# Shaping a minibinder against a GNAT acetyltransferase

A tyrosine followed closely by a pair of aspartates marked the binding site on this GNAT acetyltransferase domain protein from Bacillales, setting an aromatic surface beside negative charge. The starting binder had 64 residues and three helices. All structures and outcomes described here were computed, and none was measured.

Target sequence: MKEIHGKKVMLKEATEKDIHETKVTKAEYHREWSDEGILPEVPSALIIEADQQLIGYVGAYWIDKNTNWLETGIVIYDSDYWNGGYGSEAYKLWIDYLFEATTLHRVGMSTWSGNDRMIKVAQKLGMKEEARIRRAREVDNRYYDAVKMGILREEWDGGS

Starting binder: MNIIELVLFARLLFRFLEDISELSKDEFEEKLEEFIEELREKGIEVDEDKLRRDLREVYRHQFR

Modelled complex:
């Protein structure tokens, strides 16, 4: 897979190129970036690029591969891009890709009750709250709920 | 930043963020400084003060 293009963002693999202008050897690069993927030819992460800059990444990991239980995530580390729909667009592209590249019947995510930005993004994409574990997260010396959300393939295909 | 630097930055950032939710605040701060130093050693120029502020906010939202 090469690149996934949106309007404002692009998702791509972190790929090897000629690195003679850096202090990192080709072997060291491969050792540090050994993505075995969630399935053959399905990466577990892609970088998010906007304005020719890295702004974050999307990811996925198995909660239980035997029952096809996958959770996804997104991190926009660059605060200049926390508003403006960059995260929503990137996450949509990632979920689109995961459903297209796999036979998964669902994808999920975990967050916490104080992470309003992430919850709103998930809701906008049609995800539903599936579990809430009261006071399971401590942030800044306060307890919040752990929150799990998810979406079924038929819900994704029937809407968005 | 050129494409090679972008890819290296992305790889190093990904490694740094992989386990931050399992770190204590002190461990996170230590790892953050190690990450910044590694960027310097690799010749990757960033706005270090902004990067620290941004990654501290990322940690705050990922902390367990």
């Amino acid at each position: 897979m090469k690149e996934i293009h949106g309007k404002k963002v692009m998702l791509k693999e972190a790929t090897e190129k000629d690195i003679h202008e850096t202090k990192v050897t080709k072997a060291e690069y491969h050792r540090e970036w050994s993505d075995e993927g969630i399935l053959p030819e399905v990466p577990s992460a892609l970088i998010i690029e906007a304005d020719q800059q890295l702004i974050g990444y999307v990811g996925a990991y198995w909660i239980d591969k035997n029952t096809n239980w996958l959770e996804t995530g997104i991190v926009i580390y660059d605060s200049d891009y926390w508003n403006g729909g960059y995260g929503s667009e990137a996450y949509k592209l990632w979920i689109d890709y995961l459903f297209e590249a796999t036979t998964l019947h669902r994808v999920g995510m975990s967050t916490w009750s104080g992470n309003d930005r992430m919850i709103k993004v998930a809701q906008k994409l049609g995800m539903k709250e599936e579990a809430r574990i009261r006071r399971a997260r401590e942030v800044d010396n306060r307890y919040y709920d752990a929150v799990k959300m998810g979406i079924l393939r038929e819900e994704w295909d029937g809407g968005s | 930043m050129n494409i090679i630097e972008l890819v290296l930055f992305a790889r190093l950032l990904f490694r740094f963020l992989e386990d931050i939710s399992e770190l204590s605040k002190d461990e996170f701060e230590e790892k953050l400084e190690e990450f910044i130093e590694e960027l310097r050693e690799k010749g990757i120029e960033v706005d270090e003060d902004k990067l620290r502020r941004d990654l501290r906010e990322v940690y705050r939202h990922q902390f367990r």

The binder's first helix lay across target Tyr29, Trp33, Ile47, Leu54 and Tyr57. Its third helix met that tyrosine, Tyr77, and the loop bearing Asp78 and Asp80. Each variant was made from, and compared with, the best design so far, called the template. Replacements were carried forward only when a variant became the template.

## L17R and K50F

Together, L17R and K50F gave a predicted loss. The variant had no reliable pose. Binder Leu17 had rested on target Tyr57, while binder Lys50 had formed salt bridges with target Asp78 and Asp80. Adding charge at a nonpolar contact and removing it beside an acidic loop could each have been costly.

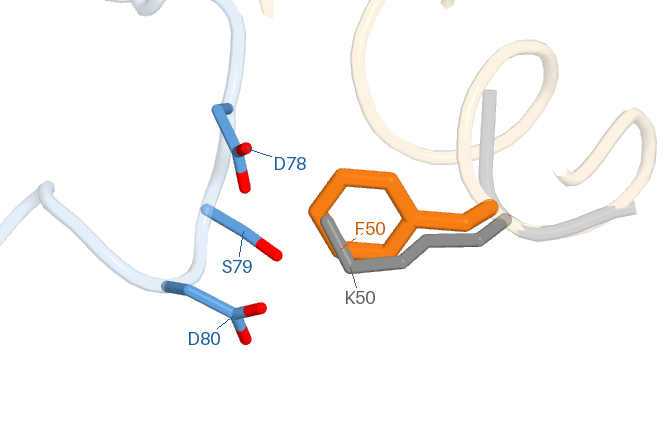
K50F near target Asp78, Ser79 and Asp80, with the old side chain gray, the new one orange and target residues blue. The close-ups each come from a single predicted structure, whose polar contacts are dashed; the description keeps to bonds found in a majority of the models.

## L6K and F14Y

The pair L6K and F14Y produced a large predicted gain and became the template. In the first helix, Leu6 had touched target Gln53 and Leu54. Lysine lay against target Ile47 and Leu54, formed a salt bridge with Glu49 and hydrogen-bonded to the Gln52 backbone. Its hydrocarbon stem and charged tip seemed suited to this mixed surface.

Binder Tyr14 kept the phenylalanine's contact with target Tyr57 but lost those with Trp33 and Ala45. Binder Met1 and Ile3 also gained contacts. This variant alone could not apportion the credit.

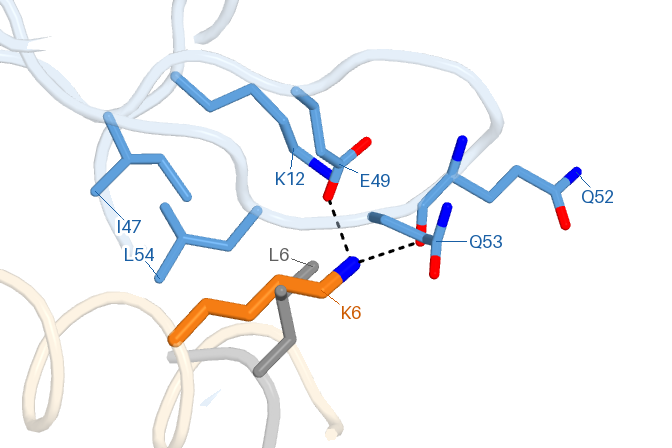
L6K among target Ile47, Glu49, Gln52 and Leu54.

## F9Y and L12V

With F9Y and L12V, the variant came out far behind in the prediction. Binder Tyr9 touched target Leu54 and Tyr77, as phenylalanine had, and neither leucine nor valine at binder position 12 made a steady contact. The pose shifted, loosening the binder's N-terminus. The added hydroxyl or valine's lower helix propensity might have been responsible, but the contacts did not settle this.

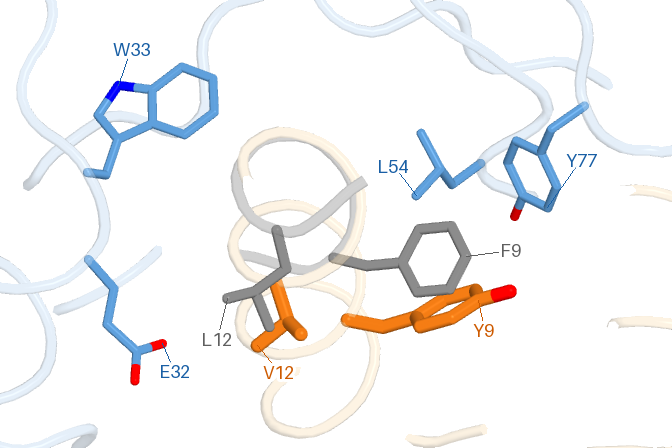
F9Y and L12V with target Glu32, Trp33, Leu54 and Tyr77.

## I4E and H61D

Combining I4E with H61D was predicted to be damaging. Binder Ile4 had nestled against target Asp18, Ile19, Thr22, Val24 and Tyr29. In a shifted pose, glutamate instead lay near target Glu21, where like charges would repel. In the third helix, Asp61 touched target Asn115, whereas histidine had met Trp82. Either exchange could have contributed.

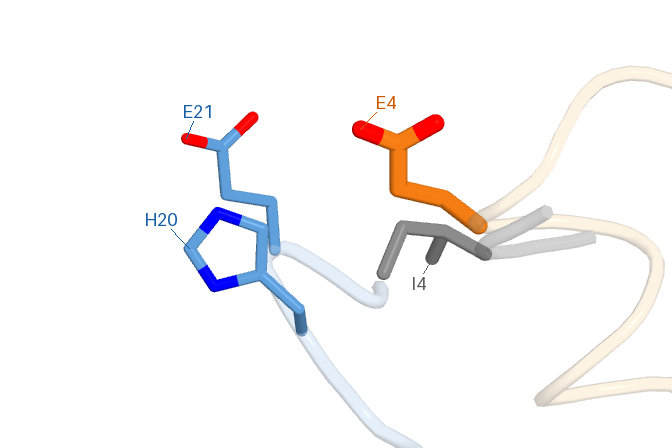
I4E beside target His20 and Glu21.

## K6Q

By the model, K6Q made the binder far less likely to bind. Glutamine preserved the hydrogen bond to the target's Gln52 backbone but lost the Glu49 salt bridge and the packing on Ile47 and Leu54. This single replacement suggested that lysine's charge and long stem supplied something the hydrogen bond could not.

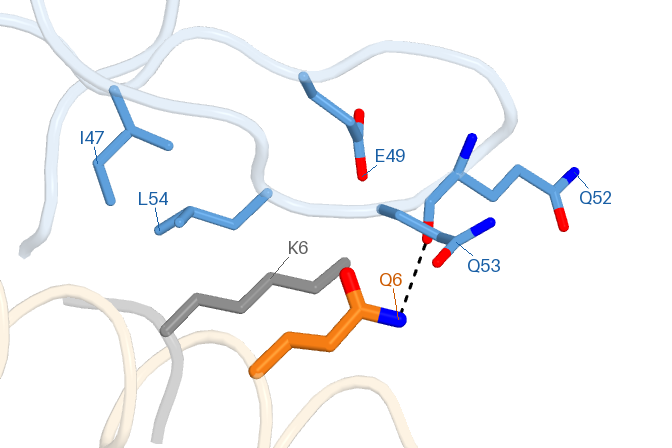
K6Q with target Ile47, Glu49, Gln52 and Leu54.

## A10N

A10N brought a large predicted loss. Binder Ala10 had only grazed target Ile47, Leu54 and Tyr57. Asparagine pressed on Leu54, the pose moved, and binder Met1 and Ile3 lost contacts. A larger, polar side chain probably fitted poorly where the helix passed close to a nonpolar surface.

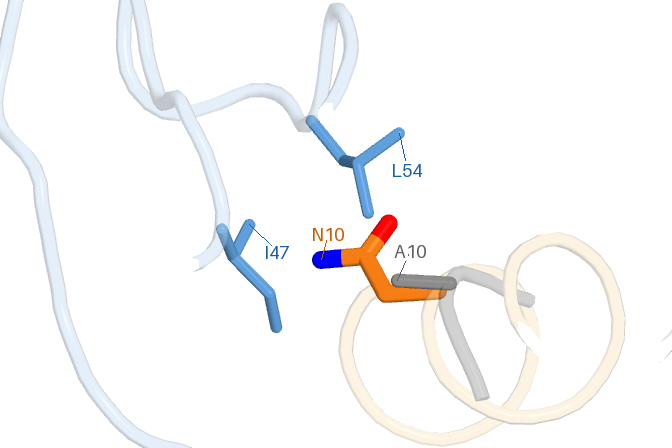
A10N next to target Ile47 and Leu54.

## L8Q and L13Y

The variant carrying L8Q and L13Y fell far behind in the prediction. The model could not place it with confidence. In the template's first helix, Leu8 had lain against target Trp33, and Leu13 against Tyr57 and Tyr77. Glutamine's polarity or tyrosine's bulk could have disturbed these contacts between leucines and aromatic rings.

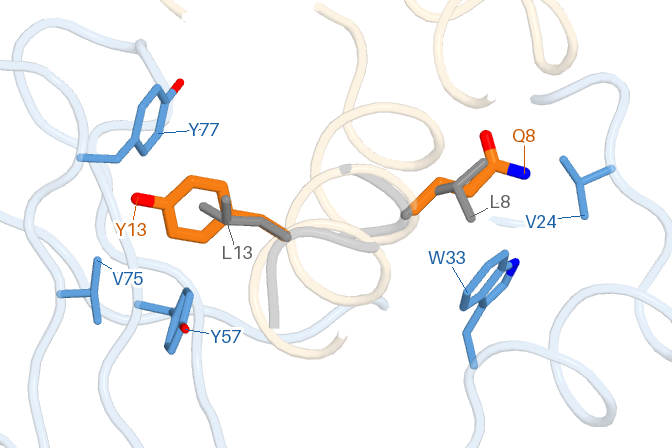
L8Q and L13Y with target Trp33, Tyr57, Val75 and Tyr77.

## F9G

F9G was predicted to be severely damaging. No dependable pose emerged. Glycine removed the binder ring that had spanned target Leu54 and Tyr77, and its flexibility may also have weakened the first helix.

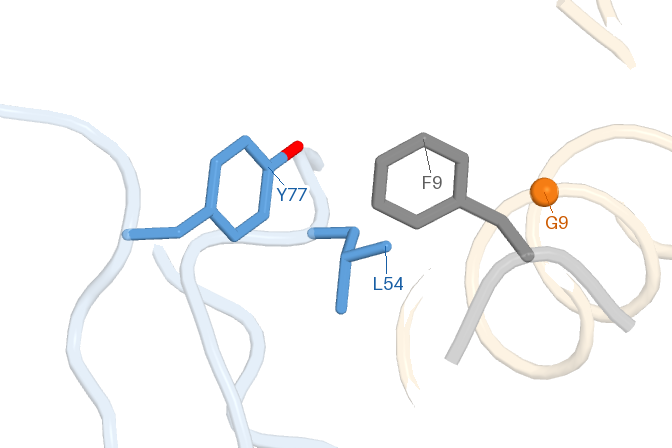
F9G near target Leu54 and Tyr77.

## V7L and F63W

A large predicted loss followed V7L and F63W. Binder Val7 had touched target Ala14 and Ile47, while leucine touched Ala14 and Asp18. In the binder's tail, Phe63 had rested on target Val139, but tryptophan lay against Gly73 and Val75. Both replacements added bulk, and the shifted pose suggested that at least one was hard to accommodate.

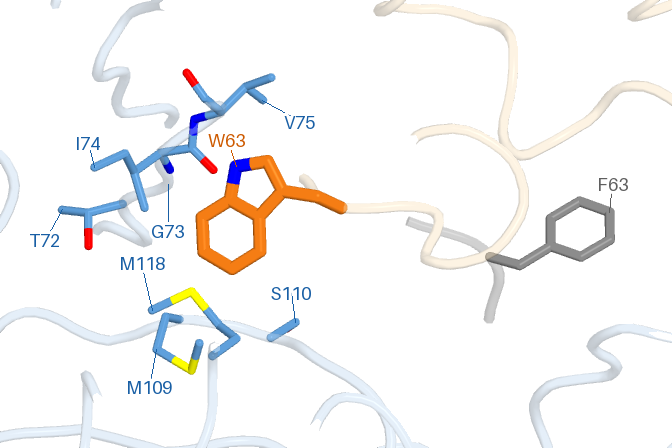
F63W with target Gly73, Val75 and their neighbours.

## F9K

F9K left the binder much less likely to bind, according to the model. Lysine only brushed target Leu54 and lost Tyr77. Unlike the surface beside binder position 6, this one apparently called for a broad, nonpolar side chain. That reading also fitted the glycine variant and, less decisively, the tyrosine one.

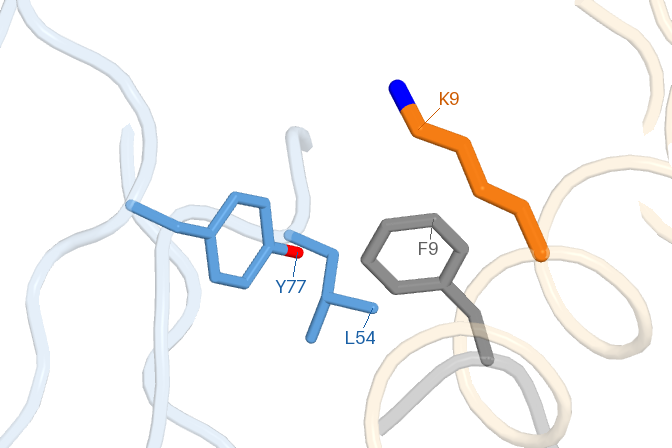
F9K beside target Leu54 and Tyr77.

## H61Q

On its own, H61Q came out behind in the prediction. Binder His61 had packed against target Trp82, whereas glutamine made only glancing contact with Trp112. Histidine's flat ring may have suited the tryptophan better than an amide or the aspartate tried earlier.

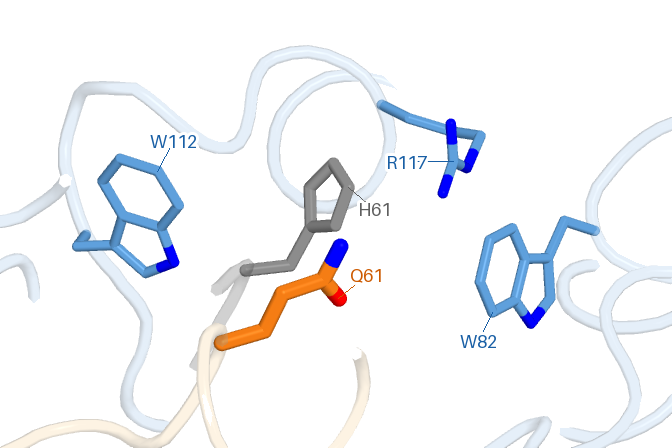
H61Q with target Trp82, Trp112 and Arg117.

## K6L and K31R

The model predicted a loss for K6L with K31R. Binder position 31, in the second helix, had no steady target contact with either residue. The restored Leu6 touched target Gln53 and Leu54 in a shifted pose, without the Glu49 salt bridge or the Gln52 hydrogen bond. Since binder Tyr14 remained, this further supported a role for Lys6, although K31R could have contributed.

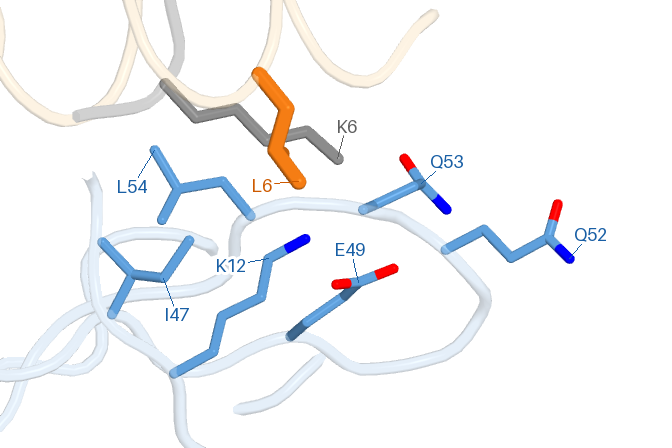
K6L among target Ile47, Glu49, Gln53 and Leu54.

## I3V and R64P

I3V and R64P were predicted to be damaging in combination. Binder Ile3 had fitted against target Lys12, Ala14, Asp18 and Ile47, but the shorter valine scarcely reached Asp18. At the binder's C-terminus, proline traded arginine's faint contacts with target Arg137 and Val139 for packing on Tyr61. The reduced packing at position 3 was a plausible cause, though it was not isolated.

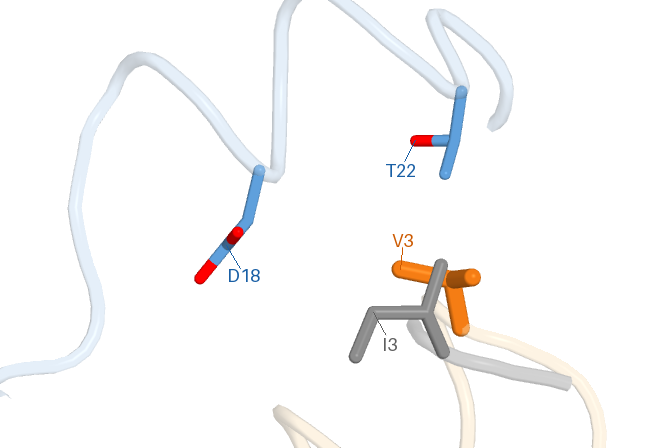
I3V near target Asp18 and Thr22.

## K42M and R64Y

With K42M and R64Y, the design fell behind the template in the prediction. Methionine in the second helix reached target Val24, where binder Lys42 had held no steady contact, and binder Tyr64 settled on target Val75. However, the pose shifted and binder Met1 and Ile3 lost contacts, which may have outweighed the new packing.

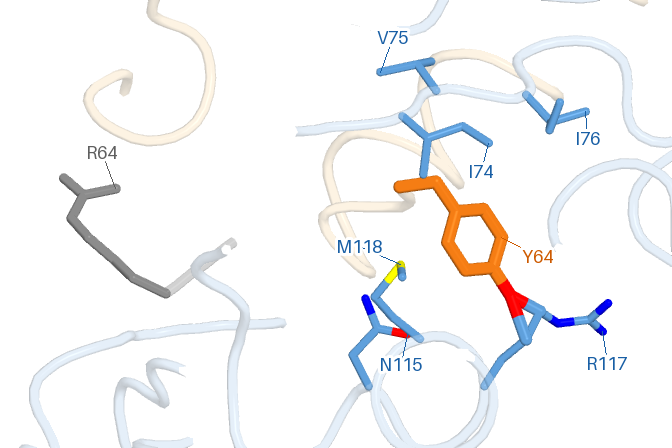
R64Y with target Ile74, Val75 and Ile76.

## L13F and F63H

The replacements L13F and F63H gave a steep predicted loss. Binder Phe13 retained target Tyr77 but lost the leucine's contact with Tyr57. Binder His63 left target Val139 and only skimmed Trp112 and Arg137. As with tyrosine, a rigid ring at position 13 may have fitted badly, but neither ring was tested alone.

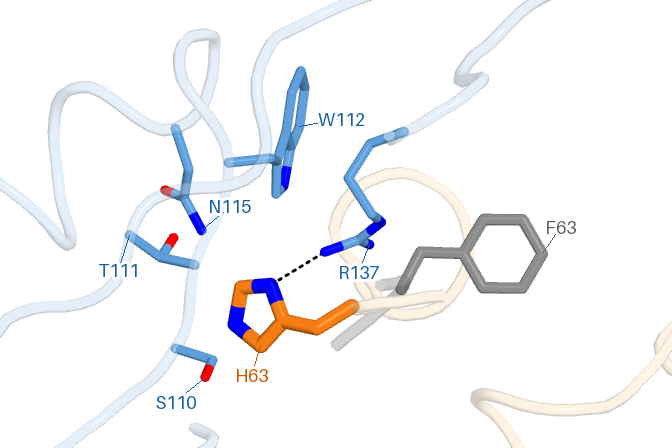
F63H near target Trp112, Asn115 and Arg137.

## F63M

F63M made binding less likely, by the model. The binder's backbone at this position hydrogen-bonded to target Arg137, but the side chain's packing on Val139 disappeared. Tryptophan and histidine had lost that contact too, suggesting that phenylalanine's size and nonpolar ring suited the spot.

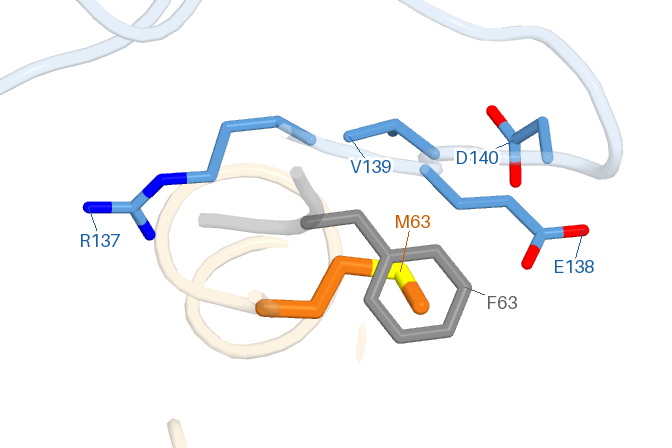
F63M beside target Arg137, Glu138, Val139 and Asp140.

## I3M

I3M resulted in a predicted loss. Methionine barely reached target Lys12 and gave up isoleucine's contacts with Ala14, Asp18 and Ile47, while binder Met1 lost target Leu54. Considered alongside valine, this implied that the site favored both the branching and the length of isoleucine.

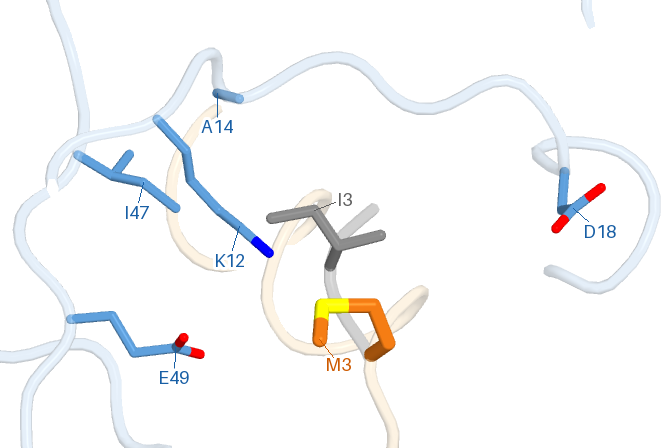
I3M with target Lys12, Ala14, Asp18 and Ile47.

## L17R and D54E

Pairing L17R with D54E was predicted to be highly damaging. The variant's placement was uncertain. In this template, binder Leu17 had packed on target Val75, and binder Asp54 had hydrogen-bonded to target Ser79 despite the like charge of nearby Asp78. The longer glutamate may have upset that geometry. Arg17 had now appeared in both this and an earlier variant without a reliable pose, making it suspect, although it was never isolated.

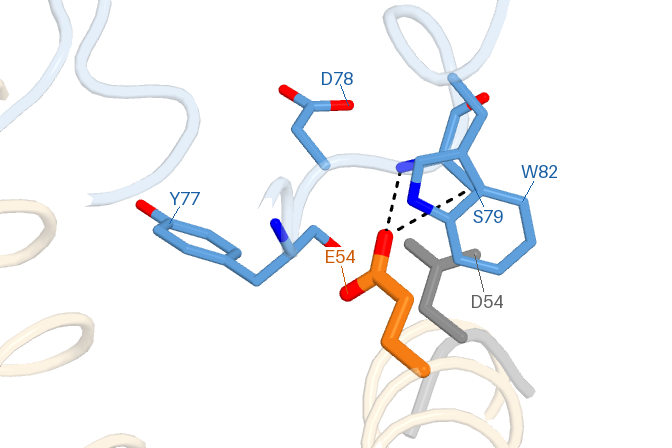
D54E with target Tyr77, Asp78, Ser79 and Trp82.

## E57Q

E57Q was predicted to be advantageous, and the variant became the template. Glutamine in the third helix packed on target Trp82, just as glutamate had. Binder Gln62 gained a backbone hydrogen bond to target Trp112 and binder Arg64 settled on target Val139, although binder Val7 lost target Ala14. Removing a negative charge near the target's acidic loop, while preserving shape, probably helped.

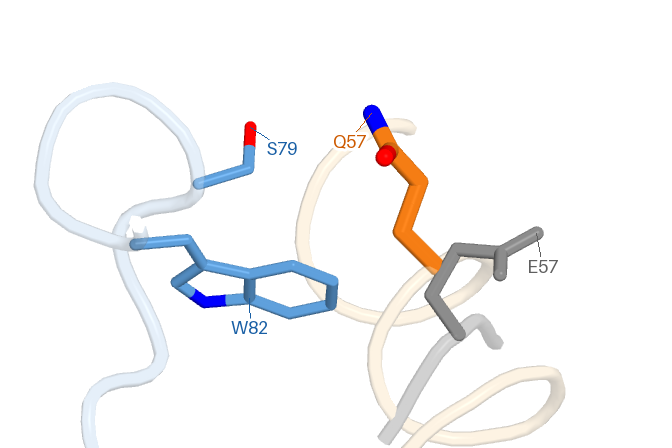
E57Q beside target Ser79 and Trp82.

## The final template

The best design carried L6K, F14Y and E57Q. It came out far ahead of the starting binder in the prediction, with a confidently modelled interface.

Final binder: MNIIEKVLFARLLYRFLEDISELSKDEFEEKLEEFIEELREKGIEVDEDKLRRDLRQVYRHQFR

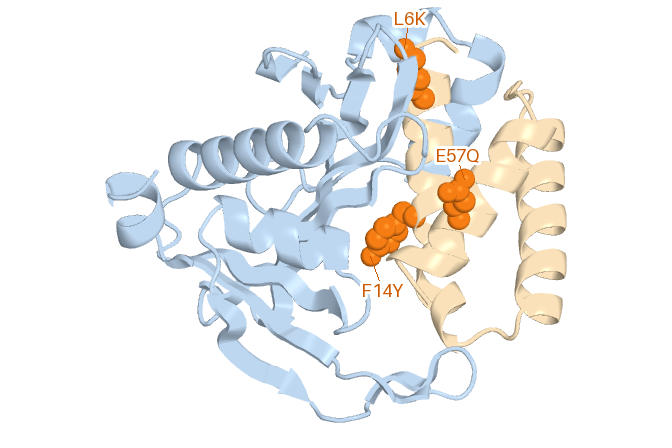
The final complex, with the target pale blue, the binder pale orange and side chains that differ from the start as orange spheres.

## What the predictions favored

The predictions favored a closely fitted, largely nonpolar face on the binder's first helix. Single replacements supported branched Ile3 against target Ala14 and Ile47, small Ala10 near the target's strands, and Phe9 across target Leu54 and Tyr77. They also supported Lys6, whose stem covered target Ile47 and Leu54 while its charge met Glu49. Evidence for keeping binder Ile4, Val7, Leu8, Leu13 and Leu17 came only from paired replacements, and Tyr14 was never tested alone.

Toward the binder's C-terminus, the model preferred neutral Gln57 and the ring of His61 against target Trp82. It also preferred Phe63, although that residue's contact with target Val139 did not persist in the final pose. Binder Lys50, paired with target Asp78 and Asp80, and binder Asp54, hydrogen-bonded to target Ser79, were retained on less direct evidence.

The changes to avoid, by these predictions, were charge or polarity on the nonpolar face, extra bulk where the first helix already fitted closely, and added acidic side chains near the target's own.